# A minibinder for a Corynebacterium DUF4365 protein

The starting design is a 68-residue minibinder that pairs its short strand with a strand of the target, a DUF4365 domain-containing protein from Corynebacterium, and lays two helices over the neighbouring surface. All structures and effects on binding are computed, not measured, and may be mistaken.

Target: MNPLPKLDERTLHPLDAAIGMTARSEEFSAAYVAQVCAQDGFQFITHRQDYQAIDGDIVFRETNLRVQLKSTTQEKYWKDNFSFPLHKEWLEKWAESKIPVILVLVVINSPDGKWANHDNDLLSFPVRGYWTRVDDFAKNNLYMEAQSKVVSLGTEDRVTSHSIRDWHDVAISAFGGGV

Starting design: DDDDDDDGYFRITREQAERNLDFYLDLIENGDEDNRESNKAFAAVFAWMYEMLVGPEEFEEWLRERAQ

The two are predicted to dock like this:
């Protein structure tokens, strides 16, 4: 018997969803990362703490990679290059991690809440993913006096179908240049 | 596959949605029970995407065939 999740009619269409836009954007952003991982056979596991942030792990054969997932709909992040603020409290958490940590920022360009476009054999979502490694950055900035520090993100930091290779390299870097 | 995917859109085809759905359903069935709720959540999202792409009748047929 292969039990399947039951789909609520209201969750089948973003415009009809019963939950608020912030919660929907976080669930979609987690699925975006999950899709990137699943393409190459890697599981993504989420550990939802609250609706503001999603912690997760990508499971590799050697070890896990910790993912901090953030999403935003702010227009100023829908461009090729931008500065994104990293709050001191995030750095404090990441600095304590025993495994490498990446931030994945998912920028959603959906000002009217229209997230999905179905055209022929394709679903399209106006989404850009960016990522950067943050565990060492956090340790190097842990005692800063400011309440945040910006990171520059640009085209070279985009999540792509090839990002899983870079993520694997980050994960195994804890082993001193692994095999 | 290959020029780039930075036109500001995340795209998923019927085949990708089906593959992702099957992947997470397999994890629900055969994977670590501690991760079952996370796996169910992803299976639900990819099922939603797959049903949007193929329609409810084909989706129901897919589910029945997979359950055999």
């Amino acid at each position: 018997m292969n039990p399947l999740p039951k789909l609520d009619e209201r969750t089948l269409h973003p415009l009809d969803a019963a939950i608020g836009m912030t919660a929907r954007s976080e669930e979609f952003s987690a699925a975006y990362v999950a899709q990137v991982c699943a393409q190459d056979g890697f599981q993504f596991i989420t550990h939802r703490q609250d609706y503001q942030a999603i912690d997760g792990d990508i499971v590799f054969r050697e070890t896990n990679l910790r993912v901090q997932l953030k999403s935003t709909t702010q227009e100023k992040y829908w461009k090729d290059n931008f500065s994104f603020p990293l709050h001191k409290e995030w750095l404090e958490k990441w600095a304590e991690s025993k495994i490498p940590v990446i931030l994945v920022l998912v920028v959603i360009n959906s000002p009217d809440g229209k997230w999905a476009n179905h055209d022929n054999d394709l679903l399209s979502f106006p989404v850009r993913g960016y990522w950067t490694r943050v565990d060492d950055f956090a340790k190097n900035n842990l005692y800063m006096e400011a309440q945040s520090k910006v990171v520059s993100l640009g085209t070279e930091d985009r999540v792509t179908s090839h990002s899983i290779r870079d993520w694997h390299d980050v994960a195994i870097s804890a082993f001193g240049g692994g095999v | 596959d290959d020029d780039d995917d930075d036109d500001g859109y995340f795209r998923i085809t019927r085949e990708q949605a089906e593959r992702n759905l099957d992947f997470y359903l397999d994890l629900i069935e055969n994977g670590d029970e501690d991760n079952r709720e996370s796996n169910k959540a992803f299976a639900a999202v990819f099922a939603w995407m797959y049903e949007m792409l193929v329609g409810p009748e084909e989706f129901e047929e897919w589910l029945r065939e997979r359950a055999q």

Target residues are always labelled as such; all others belong to the binder. F10 and I12 make backbone hydrogen bonds with target F125 and L123. On helix 2, F42 and F46 cover target A31 and A34, while M49 rests against target F28, L123 and F125. Y24, S38 and N39 hydrogen-bond along target residues Q43 to T46. Each mutant is made from and compared with the baseline, the best design so far.

1. F10→E with F42→S gives a large predicted loss. In the baseline, F10 reaches from the strand to target F28, Y32, Q35 and F125, and F42 covers the target's alanine patch. The mutant cannot be placed reliably, plausibly because charged and small polar side chains suit these largely nonpolar sites poorly.

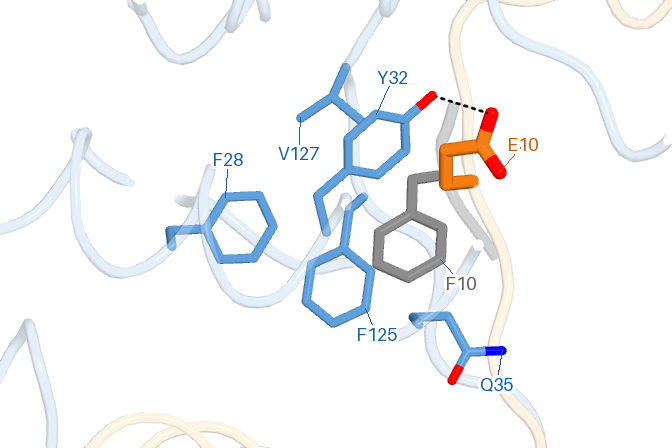
F10→E beside target F28, Y32, Q35 and F125, with the old side chain gray, the new one orange and target residues blue. Each close-up shows one of several predicted models, with close polar atoms joined by dashes; a bond that most other predictions lack is treated as absent in the text.

2. With T13→F and Q16→H, predicted binding is much weaker. T13 on the strand only grazes target D121 and L122, as Q16 on helix 1 does target Q35 and Q39. No dependable binding mode emerges, and such light contacts do not explain why.

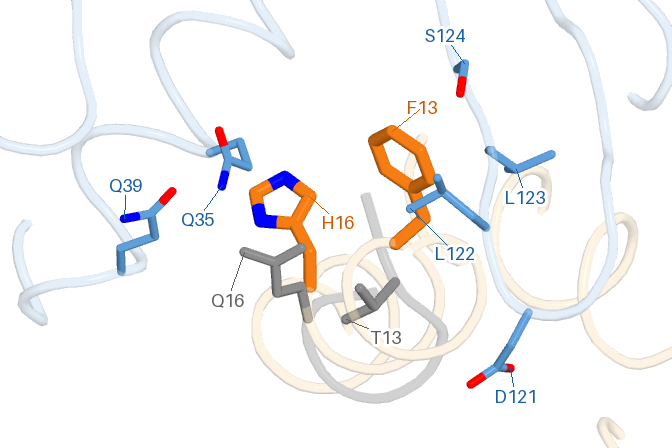
T13→F and Q16→H, laid onto the baseline pose, near target Q35, Q39, D121 and L122.

3. F42→Q and A43→R are predicted to destabilize the complex. On helix 2, F42 touches target A30, A31, A34, F44 and T46, whereas glutamine keeps only target A34. R43 adds a hydrogen bond to target T11, which apparently cannot make up for the lost nonpolar packing.

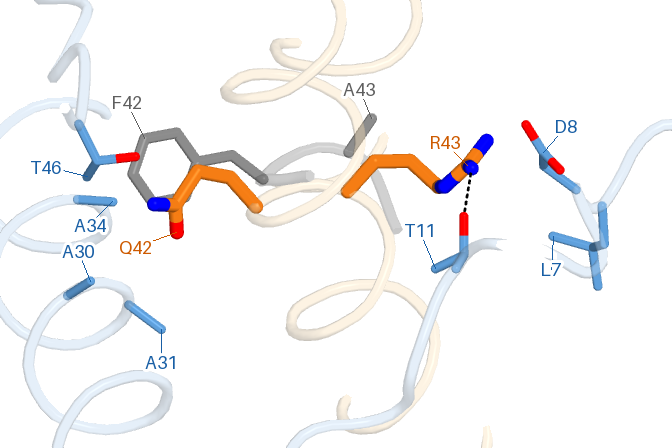
F42→Q and A43→R with target T11, A30, A31, A34 and T46.

4. After R19→K and F46→W, the modelled interface deteriorates sharply. Position 19 makes no lasting target contact in either form. On helix 2, tryptophan keeps the contact with target A31 but loses target A34 and Q35. F23 also sheds some packing and Y24 its hydrogen bond, suggesting that the larger ring disturbs the seating of helix 1.

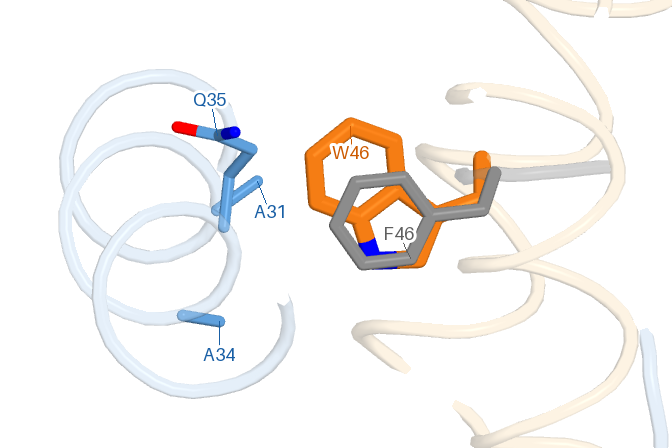
F46→W with target A31, A34 and Q35.

5. D5→F with K40→E brings a predicted gain, and this mutant becomes the baseline. D5, in the N-terminal loop, lies against target T160, but neither new side chain touches the target consistently. Elsewhere, I28 now meets target P5 and D32 hydrogen-bonds to target Q43. The benefit may be indirect and cannot be assigned to either substitution.

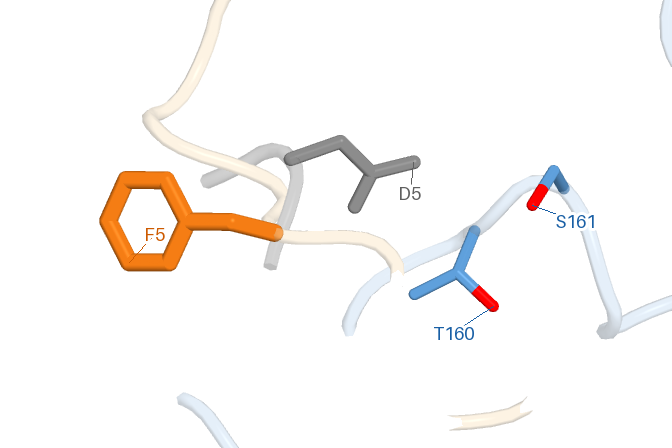
D5→F near target T160 and S161.

6. On making F10→P and W48→N, predicted affinity decreases greatly. F10 loses its aromatic packing and its backbone bond to target F125, position 48 on helix 2 leaves target P14 and F125, and the binder sits differently. Proline has no backbone NH to donate, so it probably disrupts strand pairing just as two large nonpolar side chains disappear.

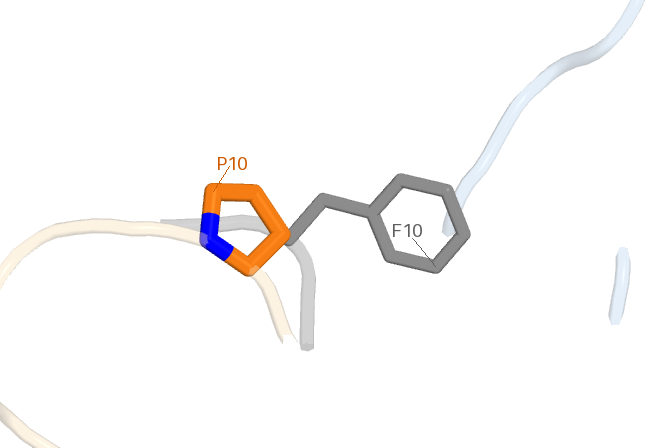
F10→P, with the old binder laid onto the new pose and no target residue near enough to draw.

7. D1→S plus L25→K makes predicted binding weaker. Position 1 has no persistent contact before or after, and lysine gives up the faint touch of L25, on helix 1, with target L4. The recently acquired I28 and D32 contacts also vanish, perhaps through a small local shift.

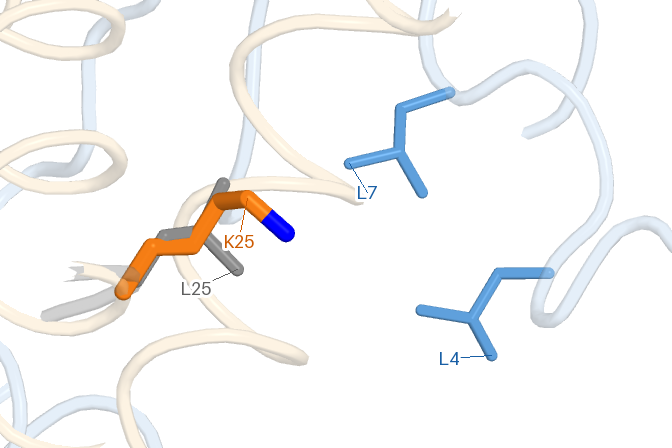
L25→K near target L4 and L7.

8. With N20→A and F42→L, the modelled interface improves, and both substitutions are carried forward. Alanine on helix 1 gives up a hydrogen bond to target Q39. Leucine still covers target A30, A31 and A34 but no longer reaches target F44 or T46. Covering the alanines thus seems sufficient, although the contacts do not account for the gain.

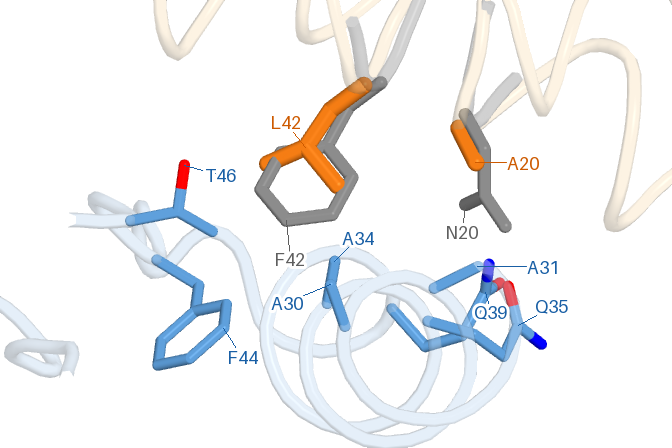
N20→A and F42→L with target A30, A31, A34, Q39, F44 and T46.

9. D4→M and M52→Q produce a predicted loss. In the N-terminal loop, a hydrogen bond to the backbone of target S161 is exchanged for packing against target Q35. Q52 on helix 2 keeps methionine's contacts with target H118 and L123. The backbone bond to target V127 passes from F10 to G8, and Q16 leaves target Q39, so the cost may lie in these rearrangements.

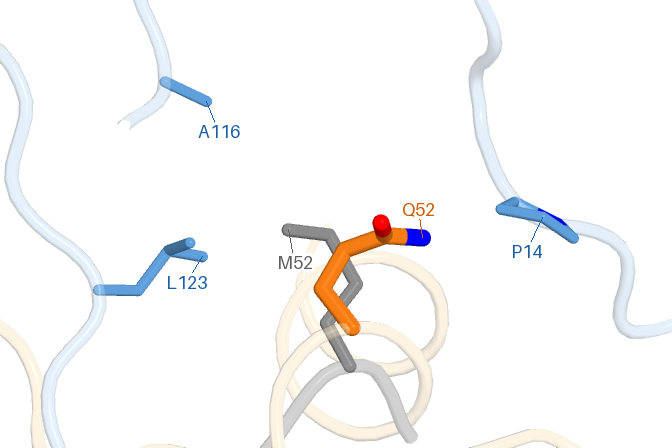
M52→Q with target P14, A116 and L123.

10. The pair I28→A and M49→F is predicted to destabilize the complex severely. Position 28 is not in steady contact either way. F49 retains methionine's partners and adds target A31, but Y24 loses its bond to target F44, and D32 and N39 lose theirs to target Q43. The rigid ring may displace the binder, or the smaller alanine may loosen its fold.

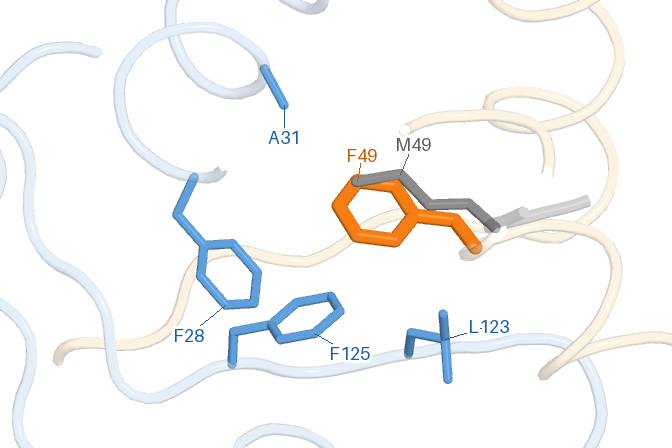
M49→F among target F28, A31, L123 and F125.

11. For L42→Y with M49→S, predicted affinity decreases. Tyrosine covers the alanine patch, reaches target F44 and hydrogen-bonds to target T46. Serine, however, abandons target F28 and F125 and scarcely reaches target L123. Emptying this hydrophobic site is the likelier cause, though the substitutions are not tested separately.

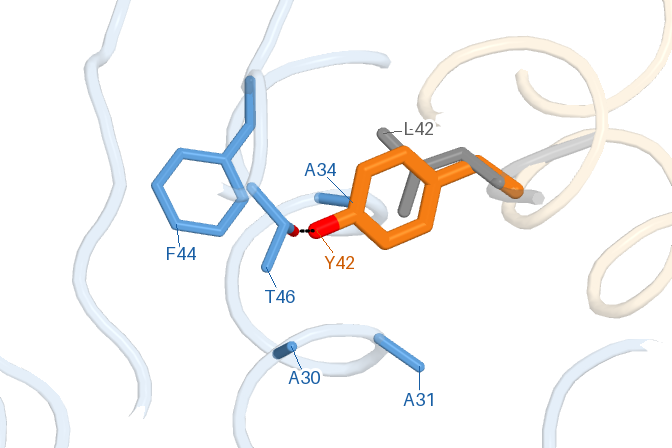
L42→Y with target A30, A31, A34, F44 and T46.

12. R19→E and A43→S leave predicted binding about the same, and the baseline stays. On helix 1, R19 hydrogen-bonds to target Q39 and glutamate does not; Q16 lets go of that residue too. Position 43 has no regular partner in either form. These contacts with target Q39 therefore appear dispensable.

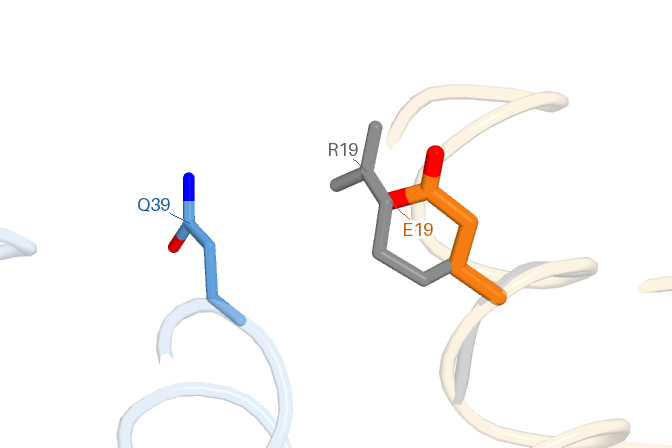
R19→E near target Q39.

13. With R11→H and R64→Q, the modelled interface is essentially unchanged, and neither is kept. Histidine on the strand preserves packing against target L122 and adds a hydrogen bond to target S124, while position 64 on helix 3 stays out of the interface. The new bond may merely replace one to water.

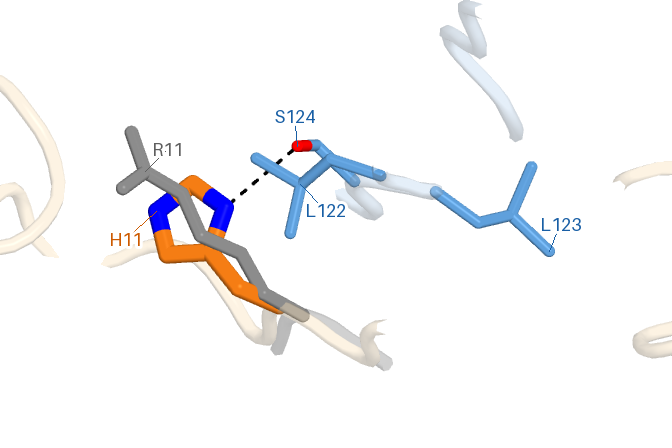
R11→H with target L122, L123 and S124.

14. L42→F with A47→Q has little effect on predicted affinity, so the baseline stands. Phenylalanine regains target F44 and T46, and Q47 on helix 2 newly meets target L4, while R14 stops packing against target D121. The extra reach at position 42 seems to offer little over leucine.

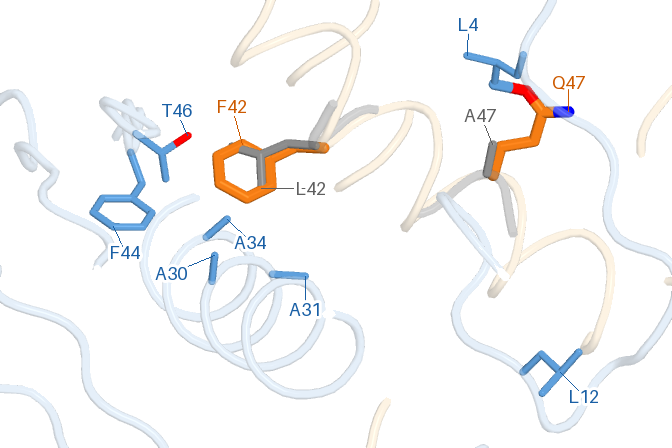
L42→F and A47→Q with target L4, A30, A31, A34, F44 and T46.

15. Y24→F and N35→E cause a large predicted loss. F24 still touches target A34 but lacks the hydroxyl that bonds to the backbone of target F44. In the loop before helix 2, E35 stays against target I45 and gains a bond to target Q43, while D32 and N39 lose theirs. Either substitution could be upsetting this polar network.

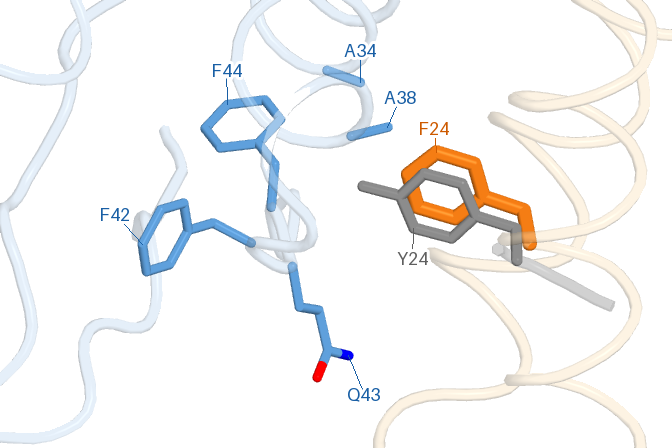
Y24→F with target A34, A38, Q43 and F44.

16. After D6→E and D32→W, predicted binding is far weaker. D6 only brushes target R158, whereas D32 hydrogen-bonds to target Q43, and neither new loop residue holds a target contact. Losing the D32 bond is a plausible cause, though a bulky tryptophan might also distort its loop.

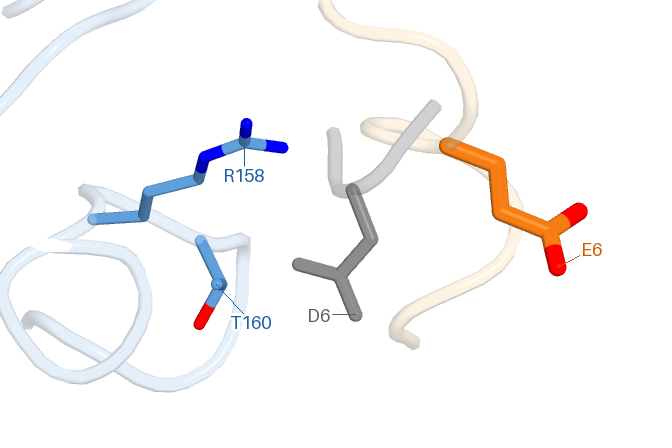
D6→E near target R158 and T160.

The best design overall is mutant 8, which carries D5→F, N20→A, K40→E and F42→L. Its predicted binding is much stronger than that of the starting design, and its interface is modelled with confidence. In this model, F5 lies against target Y32 and V36.

Final design: DDDDFDDGYFRITREQAERALDFYLDLIENGDEDNRESNEALAAVFAWMYEMLVGPEEFEEWLRERAQ

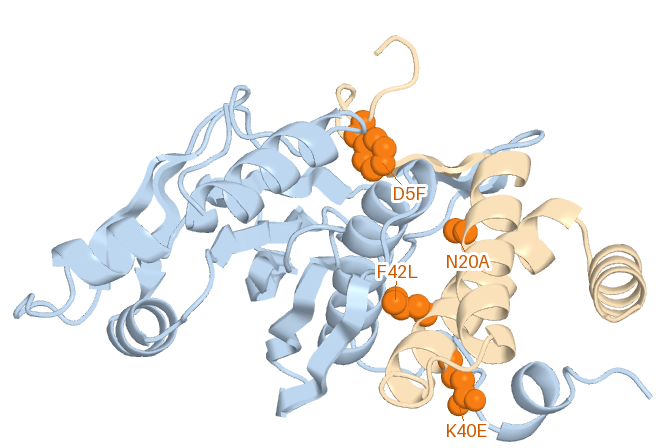
The final complex, with the target pale blue, the binder pale orange and side chains that differ from the start as orange spheres.

Because the substitutions come in pairs, preferences at single positions are inferred. The predictions favor a strand that pairs with target L123 to V127 through F10 and I12, with an aromatic ring at position 10. On helix 2 they favor nonpolar side chains of fitting size: leucine or phenylalanine at 42 and phenylalanine at 46 over the target's alanine patch, and tryptophan at 48 and methionine at 49 against target F125. They also favor an intact polar network, with the Y24 hydroxyl on the backbone of target F44, and D32 and N39 on target Q43. They disfavor proline or an acidic residue at 10, serine or glutamine at 42, a larger ring at 46, a ring or a small polar residue at 49, and extra packing that comes at the expense of that network.